# Designing a minibinder against a DUF4303 domain-containing protein

The target is a DUF4303 domain-containing protein from Gammaproteobacteria.

Target sequence: MSFQKLQQKIVAAGKKAFPAIRAQHPDEQFYFFGLYTSGSYSYVTPTCSTYQGLKEVVEAYQTEAYFAAMPKDELVKSLKWSPCDSPLHTEGEDYFEELDAELLFIDEELDRLYSGKPDEKEVDAFVHQIENCLIQAMKELDAAGVFGTPEERAQVTLGIMMGDQSTEDRIRFVKALNPPDLAEQFVLDQAEF

Starting binder sequence: SIAEKFAEIYPELSLDQMTNAFAVLQWAKEYDEGKITEEELISKIEDKGLDSHAEIIKKLLKQ

In silico complex, binder last:
């Protein structure tokens, strides 16, 4: 029940946030839309990336002395899928502010599970419930058309991102949320590291 | 400077650590410029759930 309510609230917030973000950047080409959270799941915010934003941050870092020798294509790959490096990271977060109250049951359960000697199996099962809630929310948003026309959607990757996220988990979320061609390109972008 | 020290180790980071690392570099630059305190720097990193990056920065601050 609480995960169903959380999912519904994420969907409601995303239906407002993602169209508003797109409307505020009509001259930019989006390549990524996602939800961002932390390992404690104490917040959920939007995160978005455009090729114009990527160019801006690549150019900014090309002036740093310690990155002057880094090939531009490696710098692009480092920045392309780094949500905190996007100029649009957390844009639209105000629409998600009320979720903090809905996330309290997650914080309480994680505190319980990590008290004393944590049972890895129990923790993993609960984390997978959280992850499935986020995945289903993004699937509902995608089905609602908030990420663009079908042609635009074919150019955009969806994901769930967080701090200290493994590459394996990042790929798993992208595979869950995207057509195979987009997911395979995302995997290839990871392989250079 | 902390930003310079962090930039020097960047090529040795794993792919997982490289994600969001440039944001950490920018916050380290703000610290070096006196715009934020050490505590504010660590708080910014931890607020984004980047605990492994916070530990790296803490170690560099001790040098």
């Amino acid at each position: 029940m609480s995960f169903q309510k959380l999912q519904q609230k994420i969907v409601a917030a995303g239906k407002k946030a993602f169209p508003a973000i797109r409307a505020q950047h009509p001259d930019e080409q989006f390549y990524f839309f996602g939800l961002y959270t932390s390992g404690s799941y104490s917040y959920v915010t939007p995160t978005c990336s455009t090729y114009q934003g990527l160019k801006e941050v690549v150019e900014a870092y090309q002036t740093e002395a310690y990155f002057a020798a880094m090939p531009k294509d490696e710098l692009v790959k480092s920045l392309k899928w780094s949500p905190c490096d996007s100029p649009l990271h957390t844009e639209g977060e105000d629409y998600f502010e009320e979720l903090d109250a809905e996330l309290l049951f997650i914080d309480e359960e994680l505190d319980r599970l990590y008290s004393g000697k944590p049972d890895e199996k129990e923790v993993d099962a609960f984390v997978h419930q959280i992850e499935n809630c986020l995945i289903q929310a993004m699937k509902e948003l995608d089905a609602a058309g908030v990420f663009g026309t079908p042609e635009e959607r074919a150019q955009v990757t969806l994901g769930i991102m967080m701090g200290d996220q493994s590459t394996e988990d990042r790929i798993r979320f992208v595979k869950a949320l995207n057509p195979p061609d987009l997911a395979e390109q995302f995997v290839l972008d990871q392989a250079e590291f | 400077s902390i930003a310079e020290k962090f930039a020097e180790i960047y090529p040795e980071l794993s792919l997982d650590q490289m994600t969001n690392a440039f944001a950490v570099l920018q916050w380290a630059k703000e610290y070096d410029e006196g715009k934020i305190t050490e505590e504010e720097l660590i708080s910014k990193i931890e607020d984004k759930g980047l605990d492994s990056h916070a530990e790296i920065i803490k170690k560099l601050l001790k040098q």

All structures and changes in binding described here are computational predictions, not experimental observations.

## Helix 2 and its neighbors

The first candidate introduces F22S and A23K into the starting design, the initial reference, and predicted affinity falls sharply. In the reference, F22 rests against target Y61, F67, L75 and L79, while A23 meets target C84. The candidate cannot be placed reliably. Losing a ring from this hydrophobic pocket is a plausible cause, although the two changes cannot be separated.

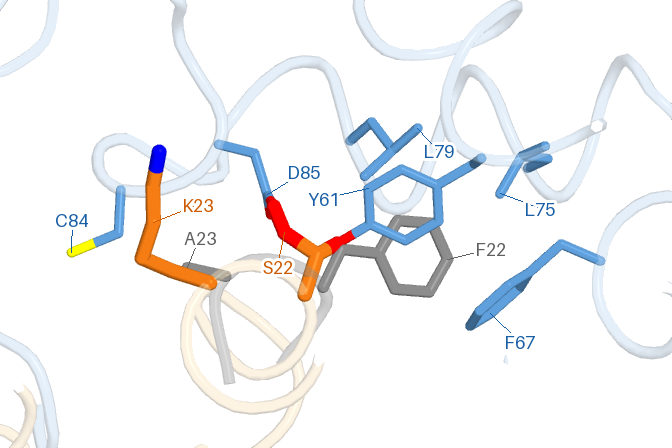
F22S and A23K near target Y61, F67, L75, L79 and C84, with old side chains gray, new ones orange and target residues blue. In every panel, a dashed line is a polar contact in that particular model; the text counts only contacts that most of the models share.

Combining E8H, A23D and L25I is strongly disfavored by the calculation. Again no dependable pose emerges. Binder E8 has no stable contact to lose, so suspicion falls on placing aspartate beside acidic target D85, or on reshaping the leucine that meets target Y61 and F67.

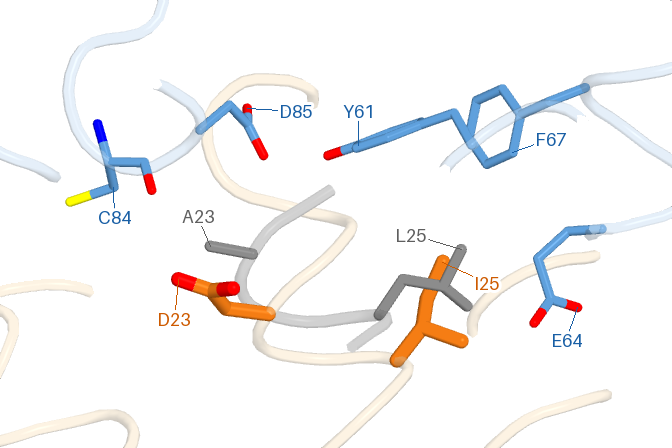
L25I and A23D near target Y61, F67, C84 and D85.

With L15E, M18Q and F22H, the design is a poorer predicted binder. Histidine keeps the pocket contacts of F22 but is more polar. In the preceding loop, glutamate gives up leucine's packing against target T167 and F193, and glutamine finds no lasting partner. Reduced hydrophobic contact may explain the decline.

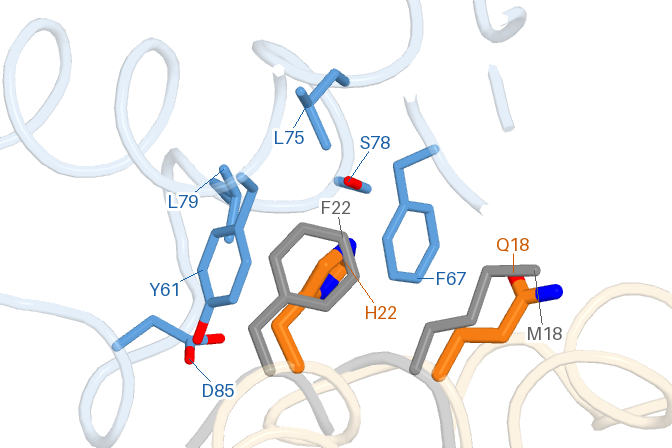
F22H and M18Q with target Y61, F67, L75, S78 and L79.

## Helix 1 and the interface loops

A7R with K29E leaves predicted affinity essentially unchanged, and the reference stays. The salt bridge to target E64 passes from binder position 29 to position 7, which leaves target Y66 and F67. The pose shifts, and new packing by binder Y10 and M18 may offset the losses.

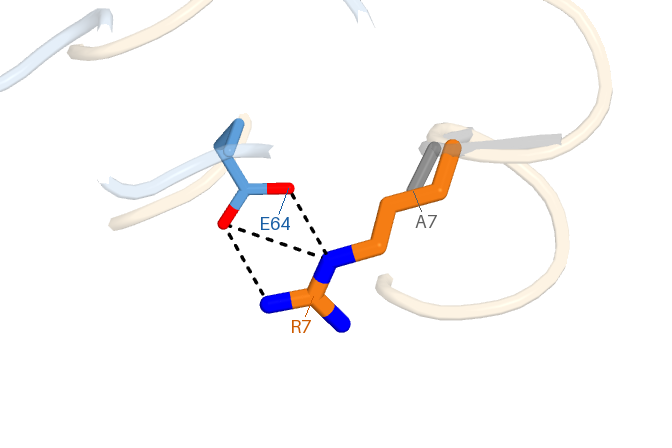
A7R beside target E64, with the old binder laid onto the new pose.

E4M and M18R together are predicted to stabilize the complex greatly, and this candidate becomes the reference. Position 4 lies against target Y66 with either side chain. Whereas M18 only grazes target S82, R18 forms a salt bridge with target E74, hydrogen-bonds to S78 and packs against F193, a reach that suits its long, positively charged side chain.

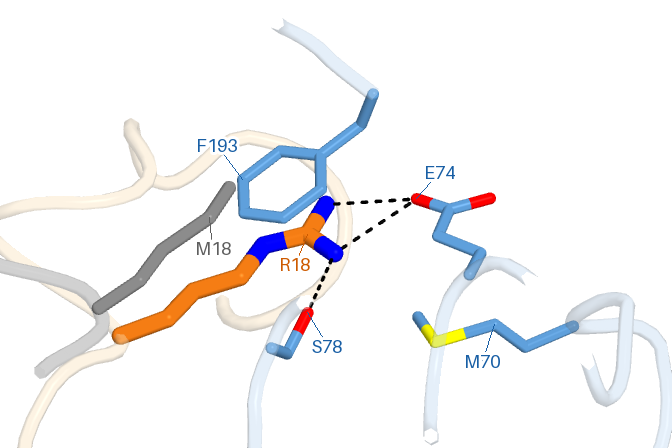
M18R among target M70, E74, S78 and F193.

Adding N20Q, D47N and G49R makes a far poorer predicted binder, with no trustworthy pose. In the reference, N20 fits against target S82 through D85, while the backbones of D47 and G49 bond to target Y43 and D164, respectively. Larger residues at positions 20 and 49 may disrupt these close approaches.

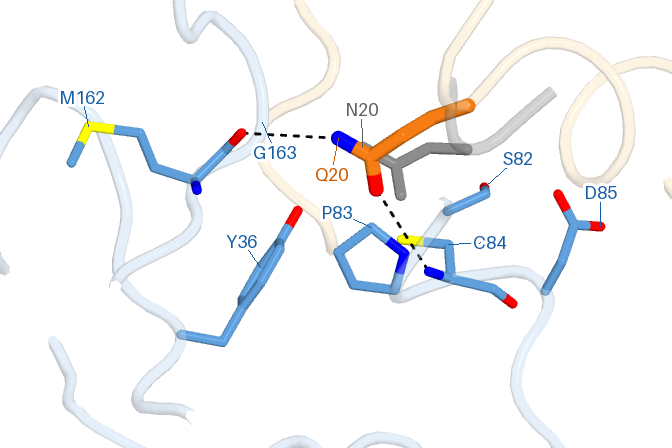
N20Q near target Y36, S82, P83, C84 and D85.

After L15K and S52R, predicted affinity falls. Lysine trades packing against target Q190 for hydrogen bonds to the target backbone, and arginine loses serine's side-chain bond to target D164. The salt bridge between binder R18 and target E74 also disappears, so the losses apparently outweigh the gains.

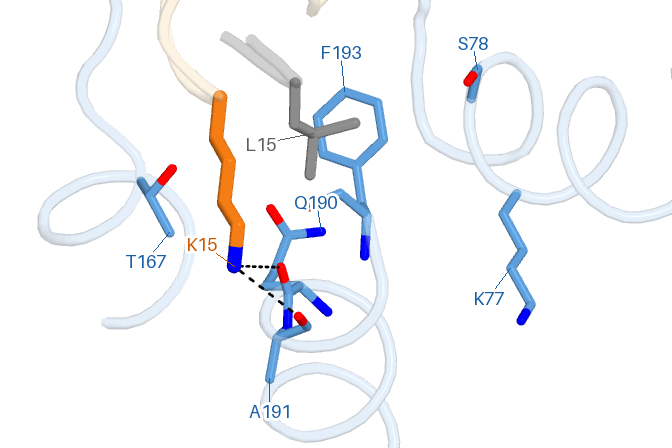
L15K near target K77, T167, Q190 and F193.

The pair M4E and S14T is neutral in the calculation and is not retained. Glutamate still meets target Y66, and position 14 merely exchanges a faint contact with target F193 for one with E192. Because methionine proves dispensable, M18R probably accounts for the earlier gain.

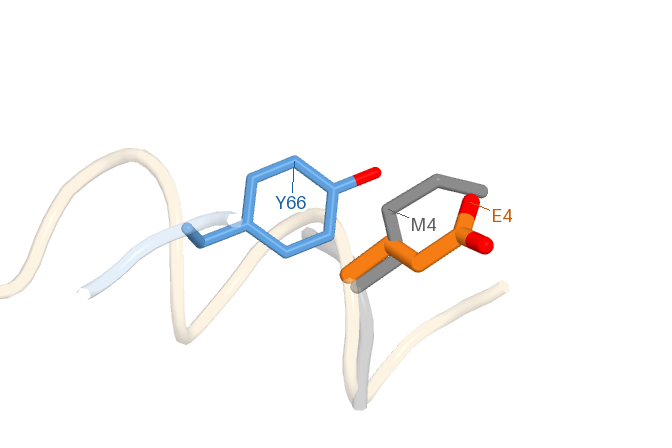
M4E beside target Y66.

A7T and D51E are predicted to destabilize the complex. Position 51 keeps its backbone bond to target D164, but threonine touches only target Y66, where alanine also reaches F67. Binder R18 loses target S78 as well, suggesting that a branched residue at position 7 may unsettle helix 1 and the following loop.

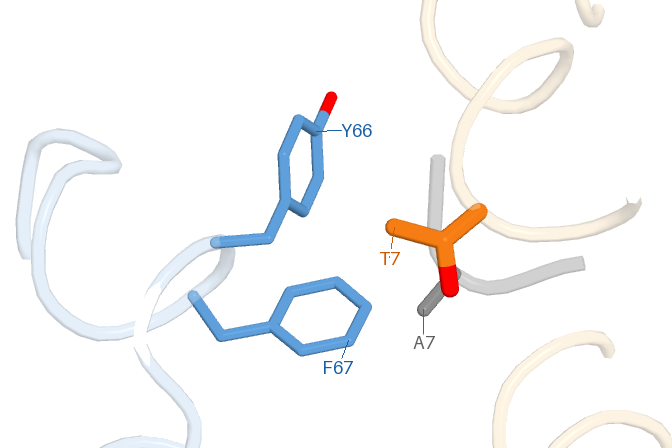
A7T beside target Y66 and F67.

When E8Q accompanies G49Y, predicted affinity drops steeply. Position 8 loses only a marginal contact with target Y66. Tyrosine reaches target S38 but forfeits glycine's backbone-to-backbone bond with target D164, perhaps because that bond needs a conformation best suited to glycine.

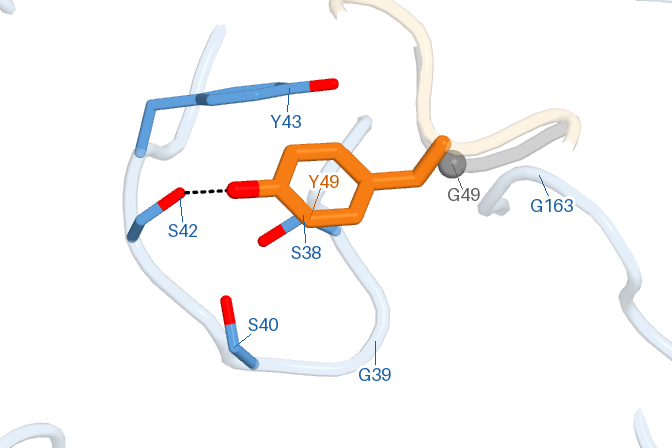
G49Y near target S38, Y43 and G163.

## Around target C84, D164 and R170

The next candidate combines M4E, S14T and A23R; it is a better predicted binder and becomes the reference. The first two changes were neutral together, which points to A23R. Arginine preserves alanine's contacts with target C84 and D85 and adds a hydrogen bond to the C84 backbone. Its charge may also suit the nearby aspartate. Elsewhere, binder E4 and K48 gain hydrogen bonds to target Y66 and H89, respectively.

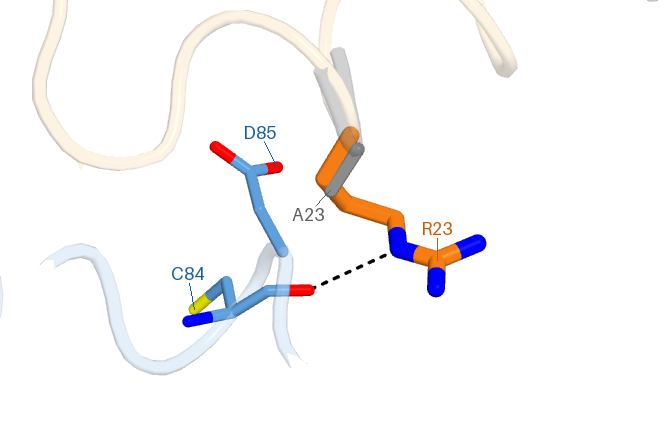
A23R beside target C84 and D85.

T19N, R23A and S52P are heavily disfavored by the calculation. Asparagine gains a hydrogen bond to target S82, but alanine surrenders the bond to the target C84 backbone. Proline, lacking both an amide hydrogen and a hydroxyl, loses both of serine's bonds to target D164, which probably adds to the cost.

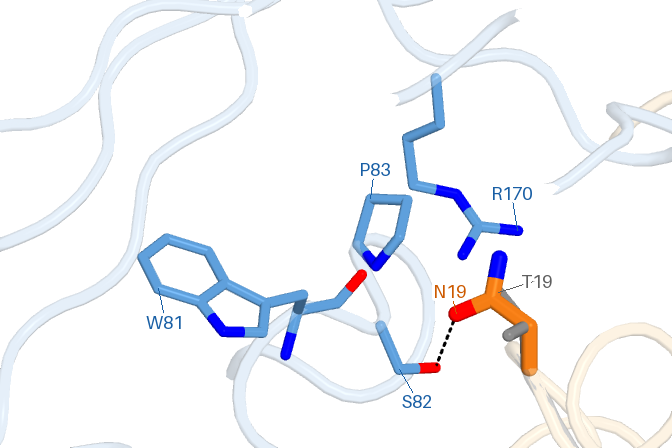
T19N near target W81, S82, P83 and R170.

Pairing A21E with S52L is predicted to destabilize the complex severely, and the binding mode becomes uncertain. Binder A21 lies close to target D85, where glutamate could be crowded or repelled. Leucine, meanwhile, cannot supply serine's side-chain bond to target D164.

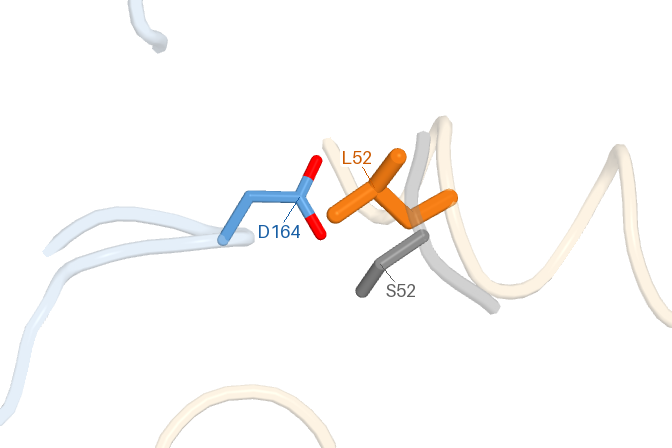
S52L beside target D164.

T14H and D16T yield a much poorer predicted binder. Position 14 loses just a glancing contact with target E192. Binder D16, however, hydrogen-bonds to target T167 and forms a salt bridge with target R170. Neutral threonine keeps neither, making it the likelier cause.

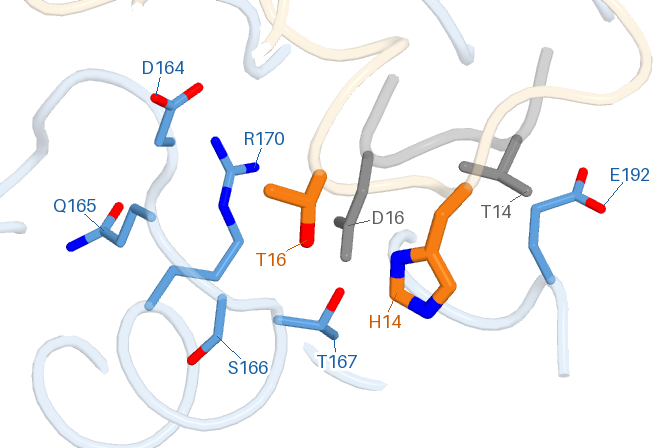
D16T and T14H near target S166, T167, R170 and E192.

With A21N, L25F and L50V, predicted affinity falls markedly. The local contacts do not explain this: phenylalanine extends from target F67 to E64 and Y66, valine meets target G163, and position 21 remains marginal. The lost salt bridge between binder R18 and target E74 suggests an indirect disturbance.

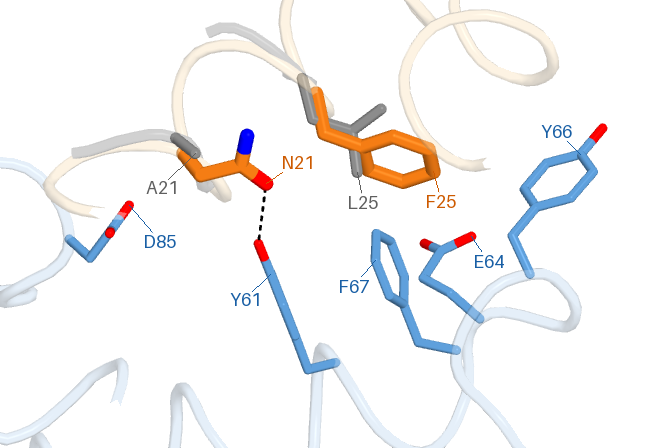
L25F and A21N near target Y61, E64, Y66, F67 and D85.

Q26E and L50E are favored by the calculation, and both enter the reference. Position 26, previously without a steady partner, hydrogen-bonds to target Y61. Where leucine only brushed the target, E50 packs against target G163 and bonds to the D164 backbone. These gains seem to outweigh a few losses, including binder R23's extra bond, and the like charges of target E64 and D164. Neither change can be credited alone.

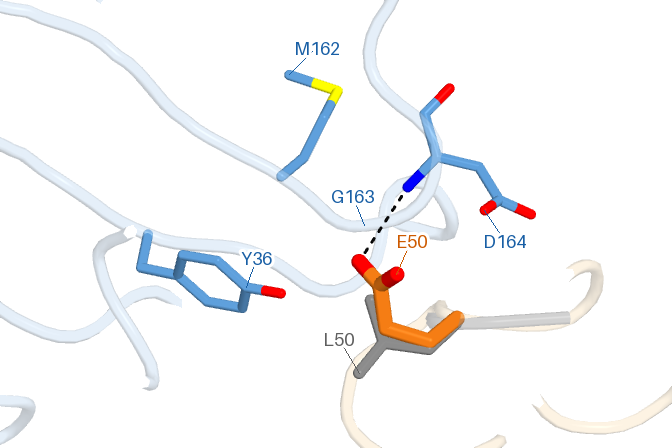
L50E near target Y36, M162, G163 and D164.

Introducing T19D, E50N and D51Y sharply lowers predicted affinity. In the reference, T19 sits loosely by target W81 through P83 and R170, while positions 50 and 51 both bond to target D164. Shortening E50 may break one attachment, but the candidate has no reliable pose, so the cause remains open.

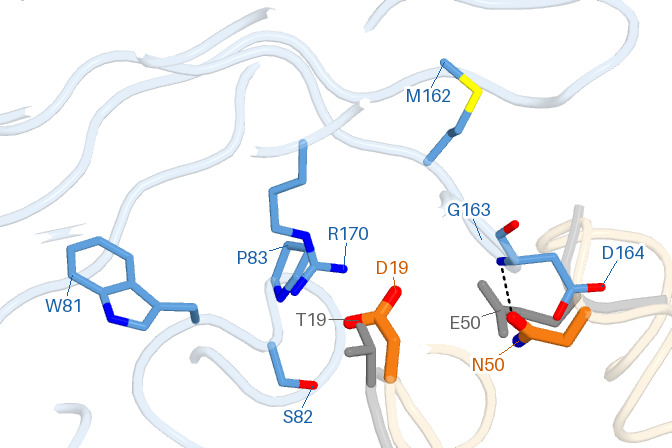
T19D and E50N near target W81, S82, G163, D164 and R170.

E8D, A21L and S52T are predicted to destabilize the complex substantially. Threonine retains both bonds to target D164, and position 8 loses little. Leucine only skims target S82 and D85, so direct contacts offer no clear explanation. Added bulk might displace the binder, since its P11 loses target M70 and its L15 loses target K77 and E192.

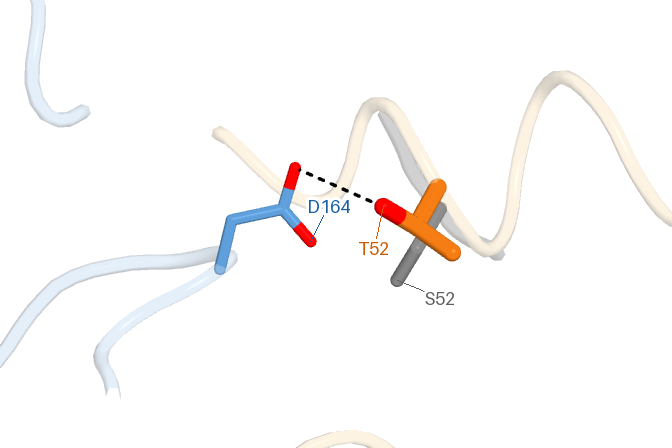
S52T beside target D164.

## The interface as a whole

The best design is the candidate that introduced Q26E and L50E. It also carries S14T, M18R and A23R, with position 4 restored to glutamate. Its interface is modelled confidently, and its predicted affinity is far above that of the start.

Final binder sequence: SIAEKFAEIYPELTLDQRTNAFRVLEWAKEYDEGKITEEELISKIEDKGEDSHAEIIKKLLKQ

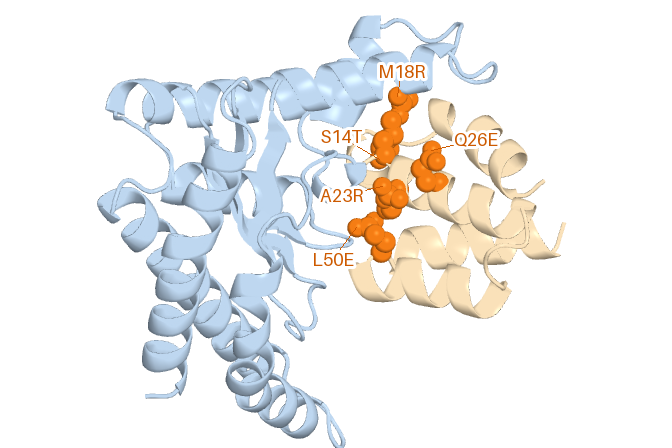
The final complex, with the target pale blue, the binder pale orange and side chains that differ from the start as orange spheres.

The predictions favor a hydrophobic center, with binder F22 against target Y61, F67, L75 and L79, flanked by small A7, aromatic Y10 and aliphatic L25. Nonpolar L15 covers target F193. Around these, they favor specific polar partners: arginine at binder position 18 for target E74 and S78, aspartate at 16 for target T167 and R170, and asparagine at 20 and arginine at 23 for target C84 and D85. Glutamates at 26 and 50 are favored as a pair, while binder G49, D51 and S52 hold target D164, largely through their backbones.

Disfavored candidates carry polar replacements at binder positions 15 or 22, larger residues at 20, 21 or 49, or substitutions of D16 or S52. These changes always came with others, so their individual costs are inferred. Overall, the predictions favor preserving the close backbone fit and the salt bridges to target E74 and R170 over adding bulk for extra contact.